Designing a minibinder against a DUF2173 protein

Our starting design is a 63-residue minibinder that lays its first strand alongside a strand of the target and rests its helix on a largely hydrophobic surface. The target is a DUF2173 domain-containing protein from Halothiobacillus. None of these binders has been made or tested; structures and outcomes alike are computed.

Target: MIKQLKNIEGVLAVVVFSEGLNPEPMAVHGDMPIEEAKRLSRFANDYMRMLQGMVDQFAHFAPSTRWNPVDGWAVHGPMFSAYGWGNLACVVDNRKVNHNFIQEVRDAFVNM

Starting design: MKVSIYPPDAPEEPITIEPDPANPGDVIVSVPPEPLSPETRARFRRIGRKIYRAGRRLIRRFQ

Predicted starting complex, target first:
Amino acid sequence: MIKQLKNIEGVLAVVVFSEGLNPEPMAVHGDMPIEEAKRLSRFANDYMRMLQGMVDQFAHFAPSTRWNPVDGWAVHGPMFSAYGWGNLACVVDNRKVNHNFIQEVRDAFVNM
Amino acid sequence: MKVSIYPPDAPEEPITIEPDPANPGDVIVSVPPEPLSPETRARFRRIGRKIYRAGRRLIRRFQ
Repeated sequence: MIKQLKNIEGVLAVVVFSEGLNPEPMAVHGDMPIEEAKRLSRFANDYMRMLQGMVDQFAHFAPSTRWNPVDGWAVHGPMFSAYGWGNLACVVDNRKVNHNFIQEVRDAFVNM
Repeated sequence: MKVSIYPPDAPEEPITIEPDPANPGDVIVSVPPEPLSPETRARFRRIGRKIYRAGRRLIRRFQ
């Protein structure tokens, strides 16, 4: 599963982290220093926990769709984007990512 | 910059949060396809700003 994600065109790094109050990288693939991987793990864990705490509000805002649990998130910057699903986060190069990227990531998740 | 939040069963229908070009510092929250009450829009705008600003802090470390 993590191997499938790092093979997707444009993916620069993939981090799998431990869940809980003190998340730590368990696996890092790609060109990312360990200190950056620790920061991404902390952010991704905290961000997902924040979003999961908001599922009732998401359901109120978008009642036609089930929101419990939140499946994933993306933060799209000008040159790079970050994505998170479960206990996994990745960084991608916007110039290399095609429009099917989200589907390719979700296909990799289904094999979990 | 944009933030997307994905539901489990409808990956093509995320909540999206983008900066409001007419009002710097504020955000536009979009959800297909349903219109929202004014109260819900105002409540979600505050939450949208929180989500957006947290994401901005992350991505700035990688840019």

Binder K2, S4 and Y6 form backbone hydrogen bonds along target residues D71 to H76. On the binder's helix, I51 nestles among target Y47, M50, L51, M54 and F58, with binder L58, I59 and F62 extending the interface. Several other binder side chains gather around target F61.

Were the binder to carry D26E, how would it fare? Likely on par with the start. Neither acid makes a lasting contact with the target from this loop, and the starting design remains the running best.

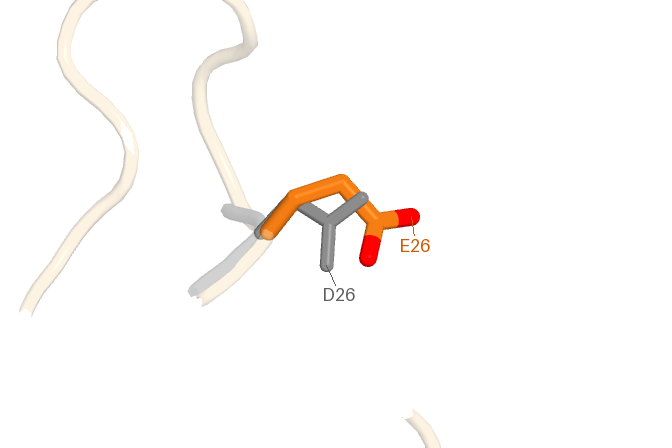
D26E, with the old side chain gray and the new one orange; target residues, blue in other close-ups, are too distant to appear. In every panel, a dashed line is a polar contact in that particular model; the text follows the consensus of the predictions, so the two can differ.

What do P11I and I47A together do to binding? They are predicted to strengthen it, and both carry forward. In the loop, P11 touches only target R106, whereas isoleucine also reaches target W85, I102 and Q103. On the helix, position 47 trades target Q57 for M54. The wider hydrophobic contact at 11 is a plausible cause, but this trial cannot separate the two changes.

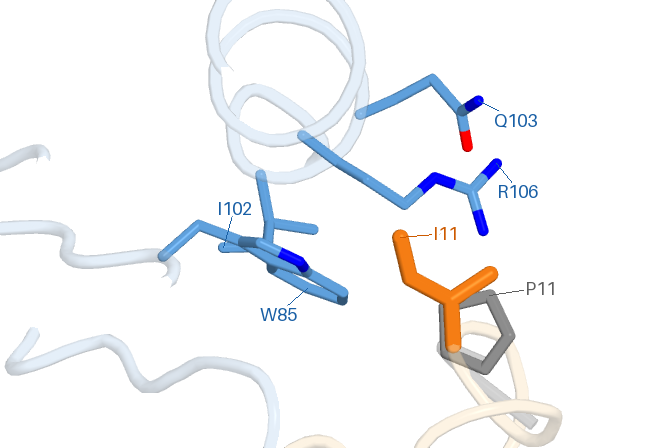
P11I with target W85, I102, Q103 and R106.

Would ordering M1W with F44M give us a better binder? No, the prediction is a far worse one. The terminal tryptophan leaves target V75 for G77 and P78, while binder I59 loses target G77. Helix position 44 shifts from target F58 to F61. The bulky ring may crowd the helix end, though either change could be responsible.

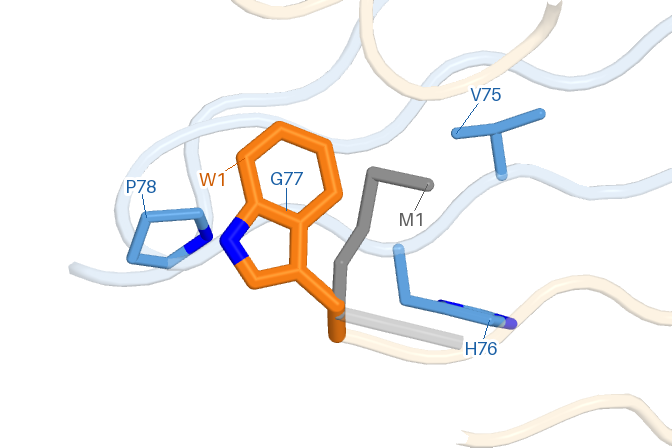
M1W with target V75, H76, G77 and P78.

Could you say whether F44I is a favourable change? It is predicted to be neutral, and we keep phenylalanine. Isoleucine also lies against target F58, suggesting that this helix position does not require an aromatic ring.

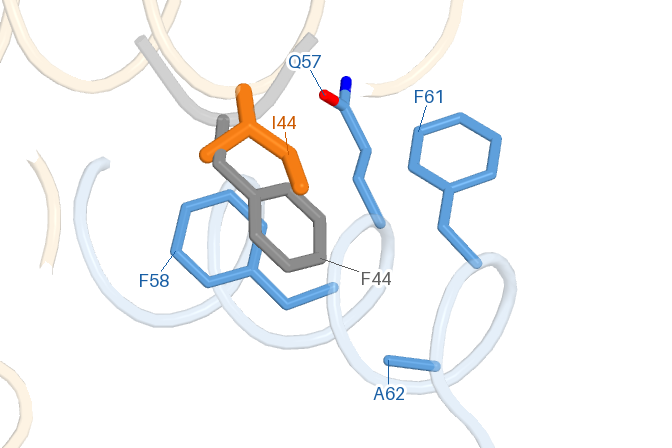
F44I with target Q57, F58, F61 and A62.

Do V3Y and I59E leave affinity intact? No, predicted affinity drops sharply. Strand position 3 touches target V75 either way, but glutamate at helix position 59 gives up isoleucine's contacts with target V75, G77 and S81. A charge in this mostly nonpolar site is the likelier culprit, although the tyrosine may contribute.

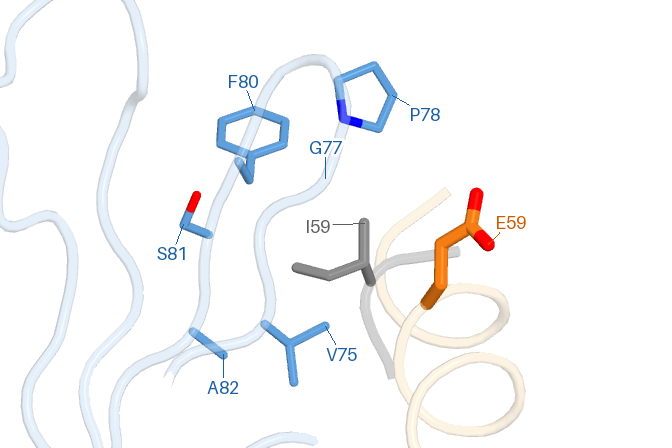
I59E with target V75, G77, F80 and S81.

Were the binder to carry P8K and R61N, how would it compare with the running best? Likely on par, so neither stays. Loop position 8 exchanges target N68 for D71 and adds a backbone hydrogen bond to target P69. On the helix, removing R61 removes both a salt bridge to target E36 and a like-charge encounter with target R39. Gains and losses may cancel.

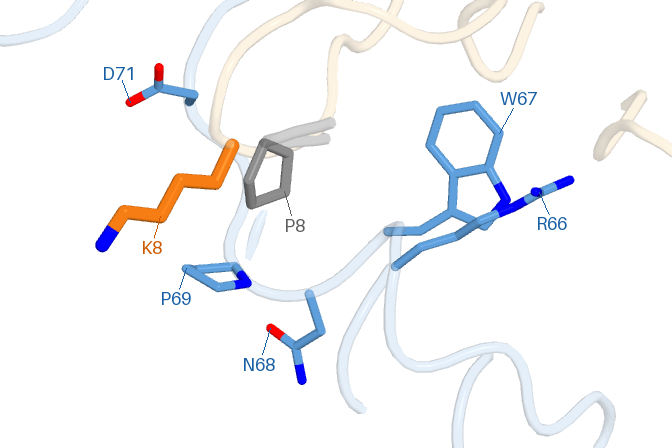
P8K with target N68, P69 and D71.

What does P32R do to binding? Nothing notable, by prediction, and it is left behind. Neither proline nor arginine engages the target consistently from this loop position.

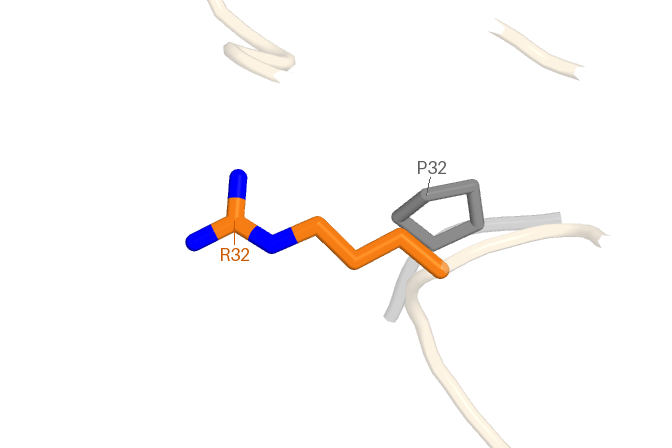
P32R, with no target residue near enough to draw.

Would ordering D9G improve on what we have? Yes, it is expected to bind better, and it joins the running best. Aspartate only grazes target R66, whereas glycine's backbone hydrogen-bonds to target D71 and R106. Next door, binder A10 gains a backbone hydrogen bond to target Q103, and both it and binder Y6 now meet target R106. Glycine's small size and flexibility probably let the loop settle closer.

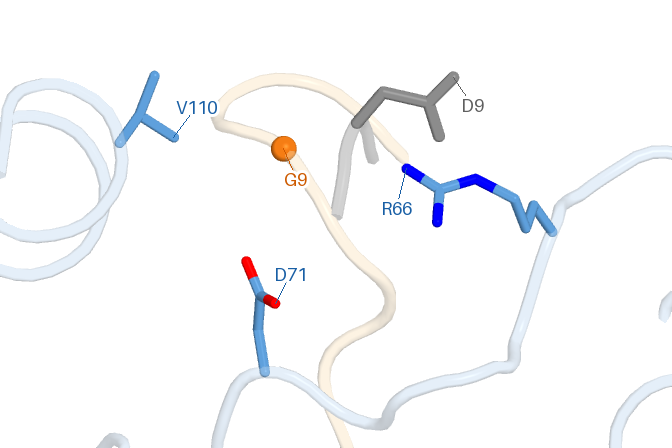
D9G with target R66, D71 and V110.

Can anyone say whether P21E with R43Q favours binding? The pair is predicted to be neutral, and neither is kept. Loop position 21 stays clear of the target, and helix position 43 goes from no lasting contact to merely brushing target H60.

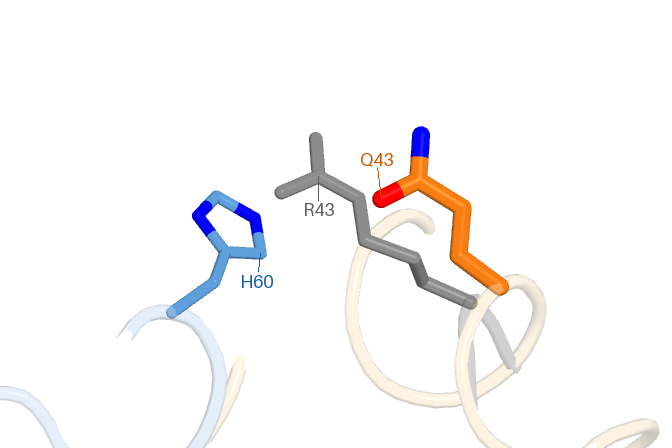
R43Q with target H60.

Is affinity intact after L36M and I59L? No, computed affinity drops. Loop position 36 still touches target F61. Leucine at 59, however, keeps target V75 while losing G77, F80 and S81, and binder Q63 loses its hydrogen bond to the backbone of target M79. Isoleucine's branching may matter as well as its hydrophobicity, though the methionine cannot be cleared of blame.

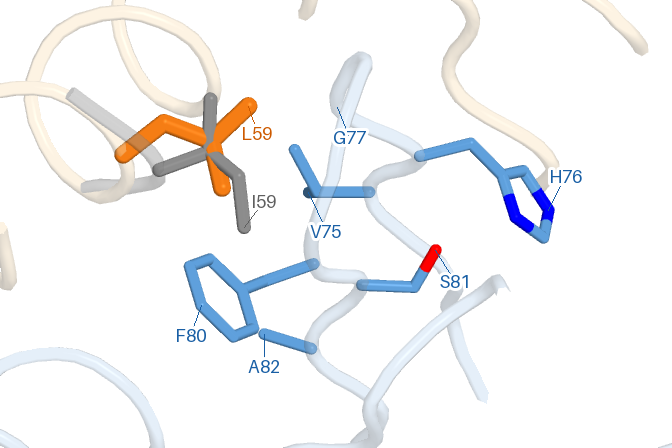
I59L with target V75, G77, F80 and S81.

Were the binder to carry F44E, how would it fare? Likely worse than the running best. Here phenylalanine lies against target Q57, H60 and F61, and glutamate retains only the last. Binder I15, V29 and L36 all lose target F61, although binder A47 gains it. In this setting, the charge seems to loosen a hydrophobic cluster.

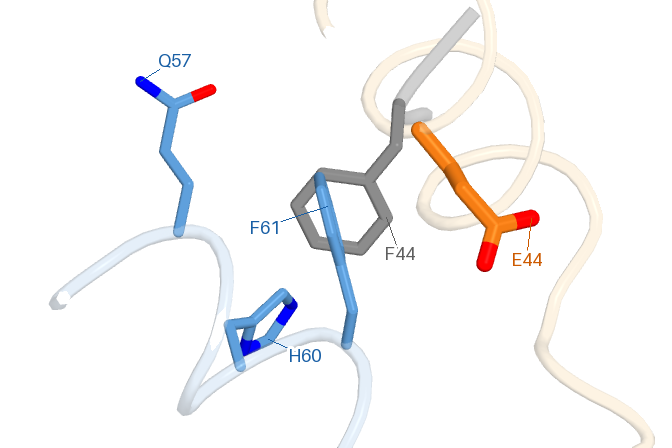
F44E with target Q57, H60 and F61.

What do Y6F and L36I do to binding? Predicted binding holds steady, and the running best is unchanged. On the strand, phenylalanine preserves the backbone bonds to target D71 and G72 and the contacts with target W73, W85, I102 and R106, so the hydroxyl looks dispensable. Isoleucine at 36 still meets target F61.

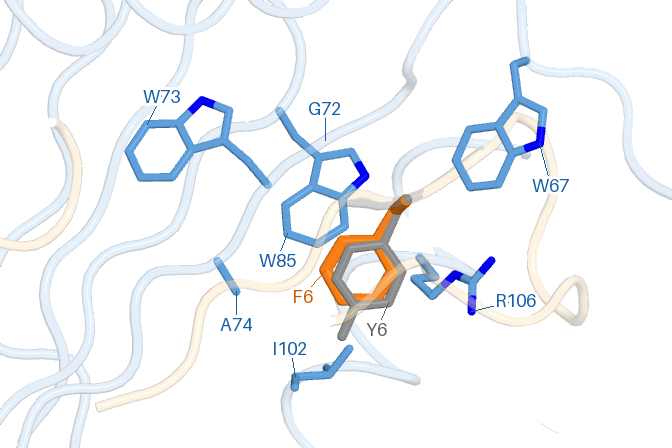
Y6F with target G72, W73, W85, I102 and R106.

Would ordering I15W with F62V get us a better binder? No, we should expect a much worse one. On the second strand, tryptophan keeps target F58 and W67 but loses F61, and binder I5, P7 and P8 each lose a contact. At the helix end, valine keeps target V91 but no longer reaches M32 or F80. Too much bulk at one site, too little at the other, or both could explain it.

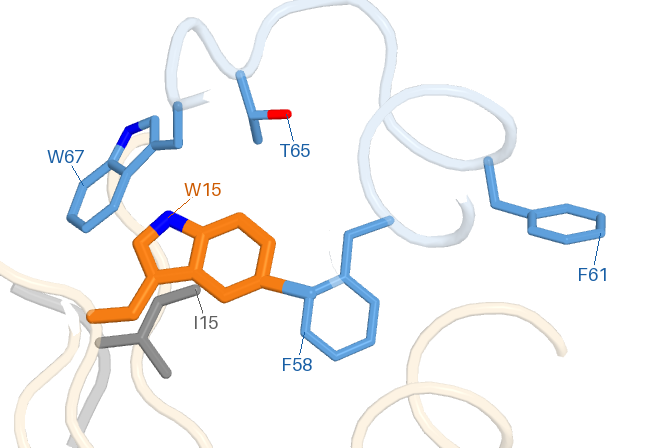
I15W with target F58, F61, T65 and W67.

Would you call I51K with L58S favourable? No, it is predicted to be strongly unfavourable. Binder I51 had filled the patch around target Y47, L51 and M54, while binder L58 lay against target F43 and W73. The variant cannot be placed reliably on the target, so its contacts are unknown. Presumably, a charged and a small polar residue spoil the helix's hydrophobic face.

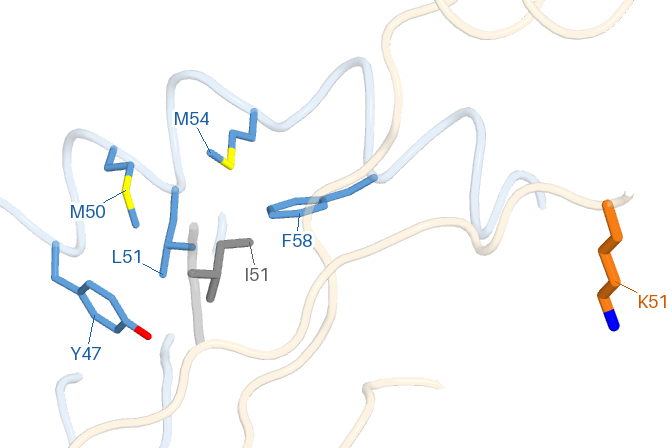
I51K, laid onto the earlier design's pose, with target Y47, M50, L51, M54 and F58.

Does G9E leave affinity intact? No, modelled affinity falls. Glutamate keeps the backbone hydrogen bond to target R106 but loses the one to target D71. Binder A10 also loses its bond to target Q103, though the loop gains others to target R106. With both acids trailing glycine, this loop appears to prefer having no side chain here.

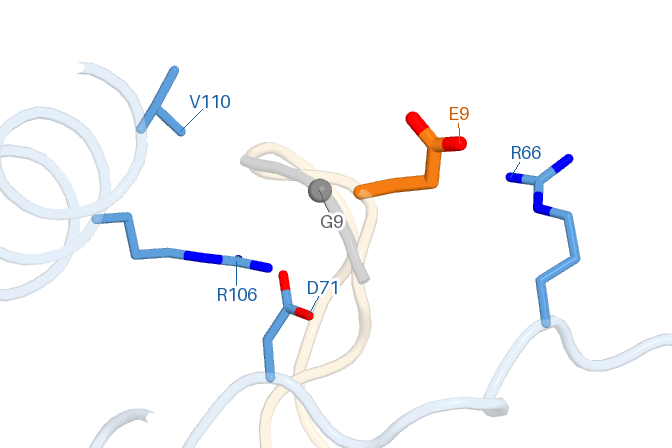
G9E with target R66, D71, R106 and V110.

Were the binder to carry P33A and F44E, how would it fare? Likely better than the running best, and both are kept. In the loop, alanine reaches target A62, where proline had no lasting contact, and binder P32 joins it there. Glutamate again keeps only target F61, which binder R43 and A47 now also touch. Since F44E alone hurts the same design, P33A appears to make the difference, perhaps by freeing the loop. We cannot tell whether it would help without the glutamate.

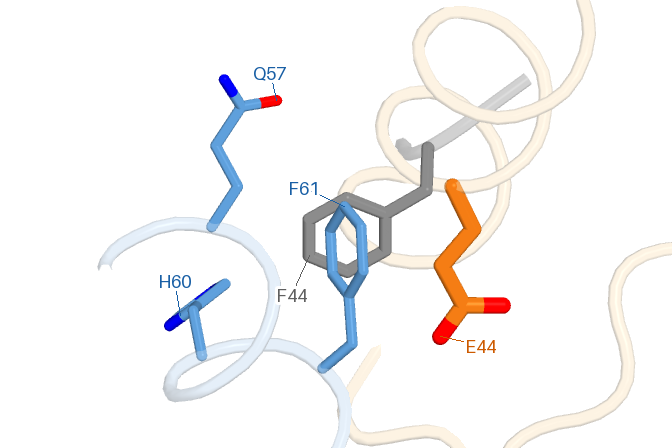
F44E, made alongside P33A, with target Q57, H60 and F61.

That design is the best overall. It carries D9G, P11I, P33A, F44E and I47A, and is predicted to bind far better than the start, with a confidently modelled interface.

Final design: MKVSIYPPGAIEEPITIEPDPANPGDVIVSVPAEPLSPETRARERRAGRKIYRAGRRLIRRFQ

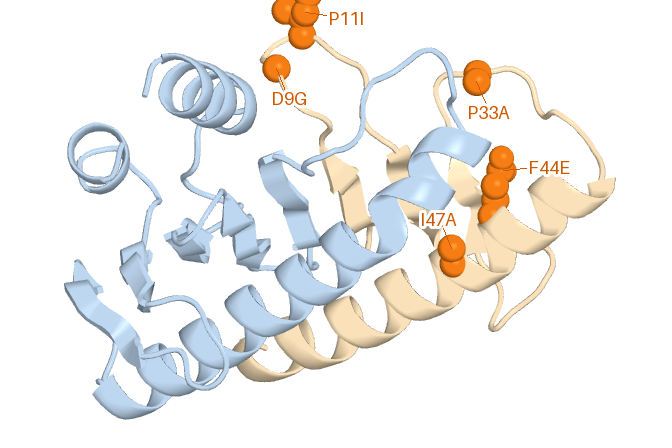
The final complex, with the target pale blue, the binder pale orange and side chains that differ from the start as orange spheres.

So what does this target want from a binder? The predictions favour a strand paired through binder positions 2, 4 and 6, with an aromatic ring at 6 against target W73 and W85. They favour a hydrophobic helix face, with isoleucine at 51 and 59, leucine at 58 and phenylalanine at 62, though that evidence comes from paired changes. In the binder's loops, they favour glycine at 9 and, at least alongside E44, alanine at 33. Binder I11 and A47 help as a pair, although the contacts of I11 do not persist in the final model. Position 44 accepts phenylalanine or isoleucine, while glutamate there depends on its surroundings. The predictions argue against acids at 9, and caution against tryptophan at 1 or 15 and against charging, shrinking or reshaping the helix's hydrophobic anchors.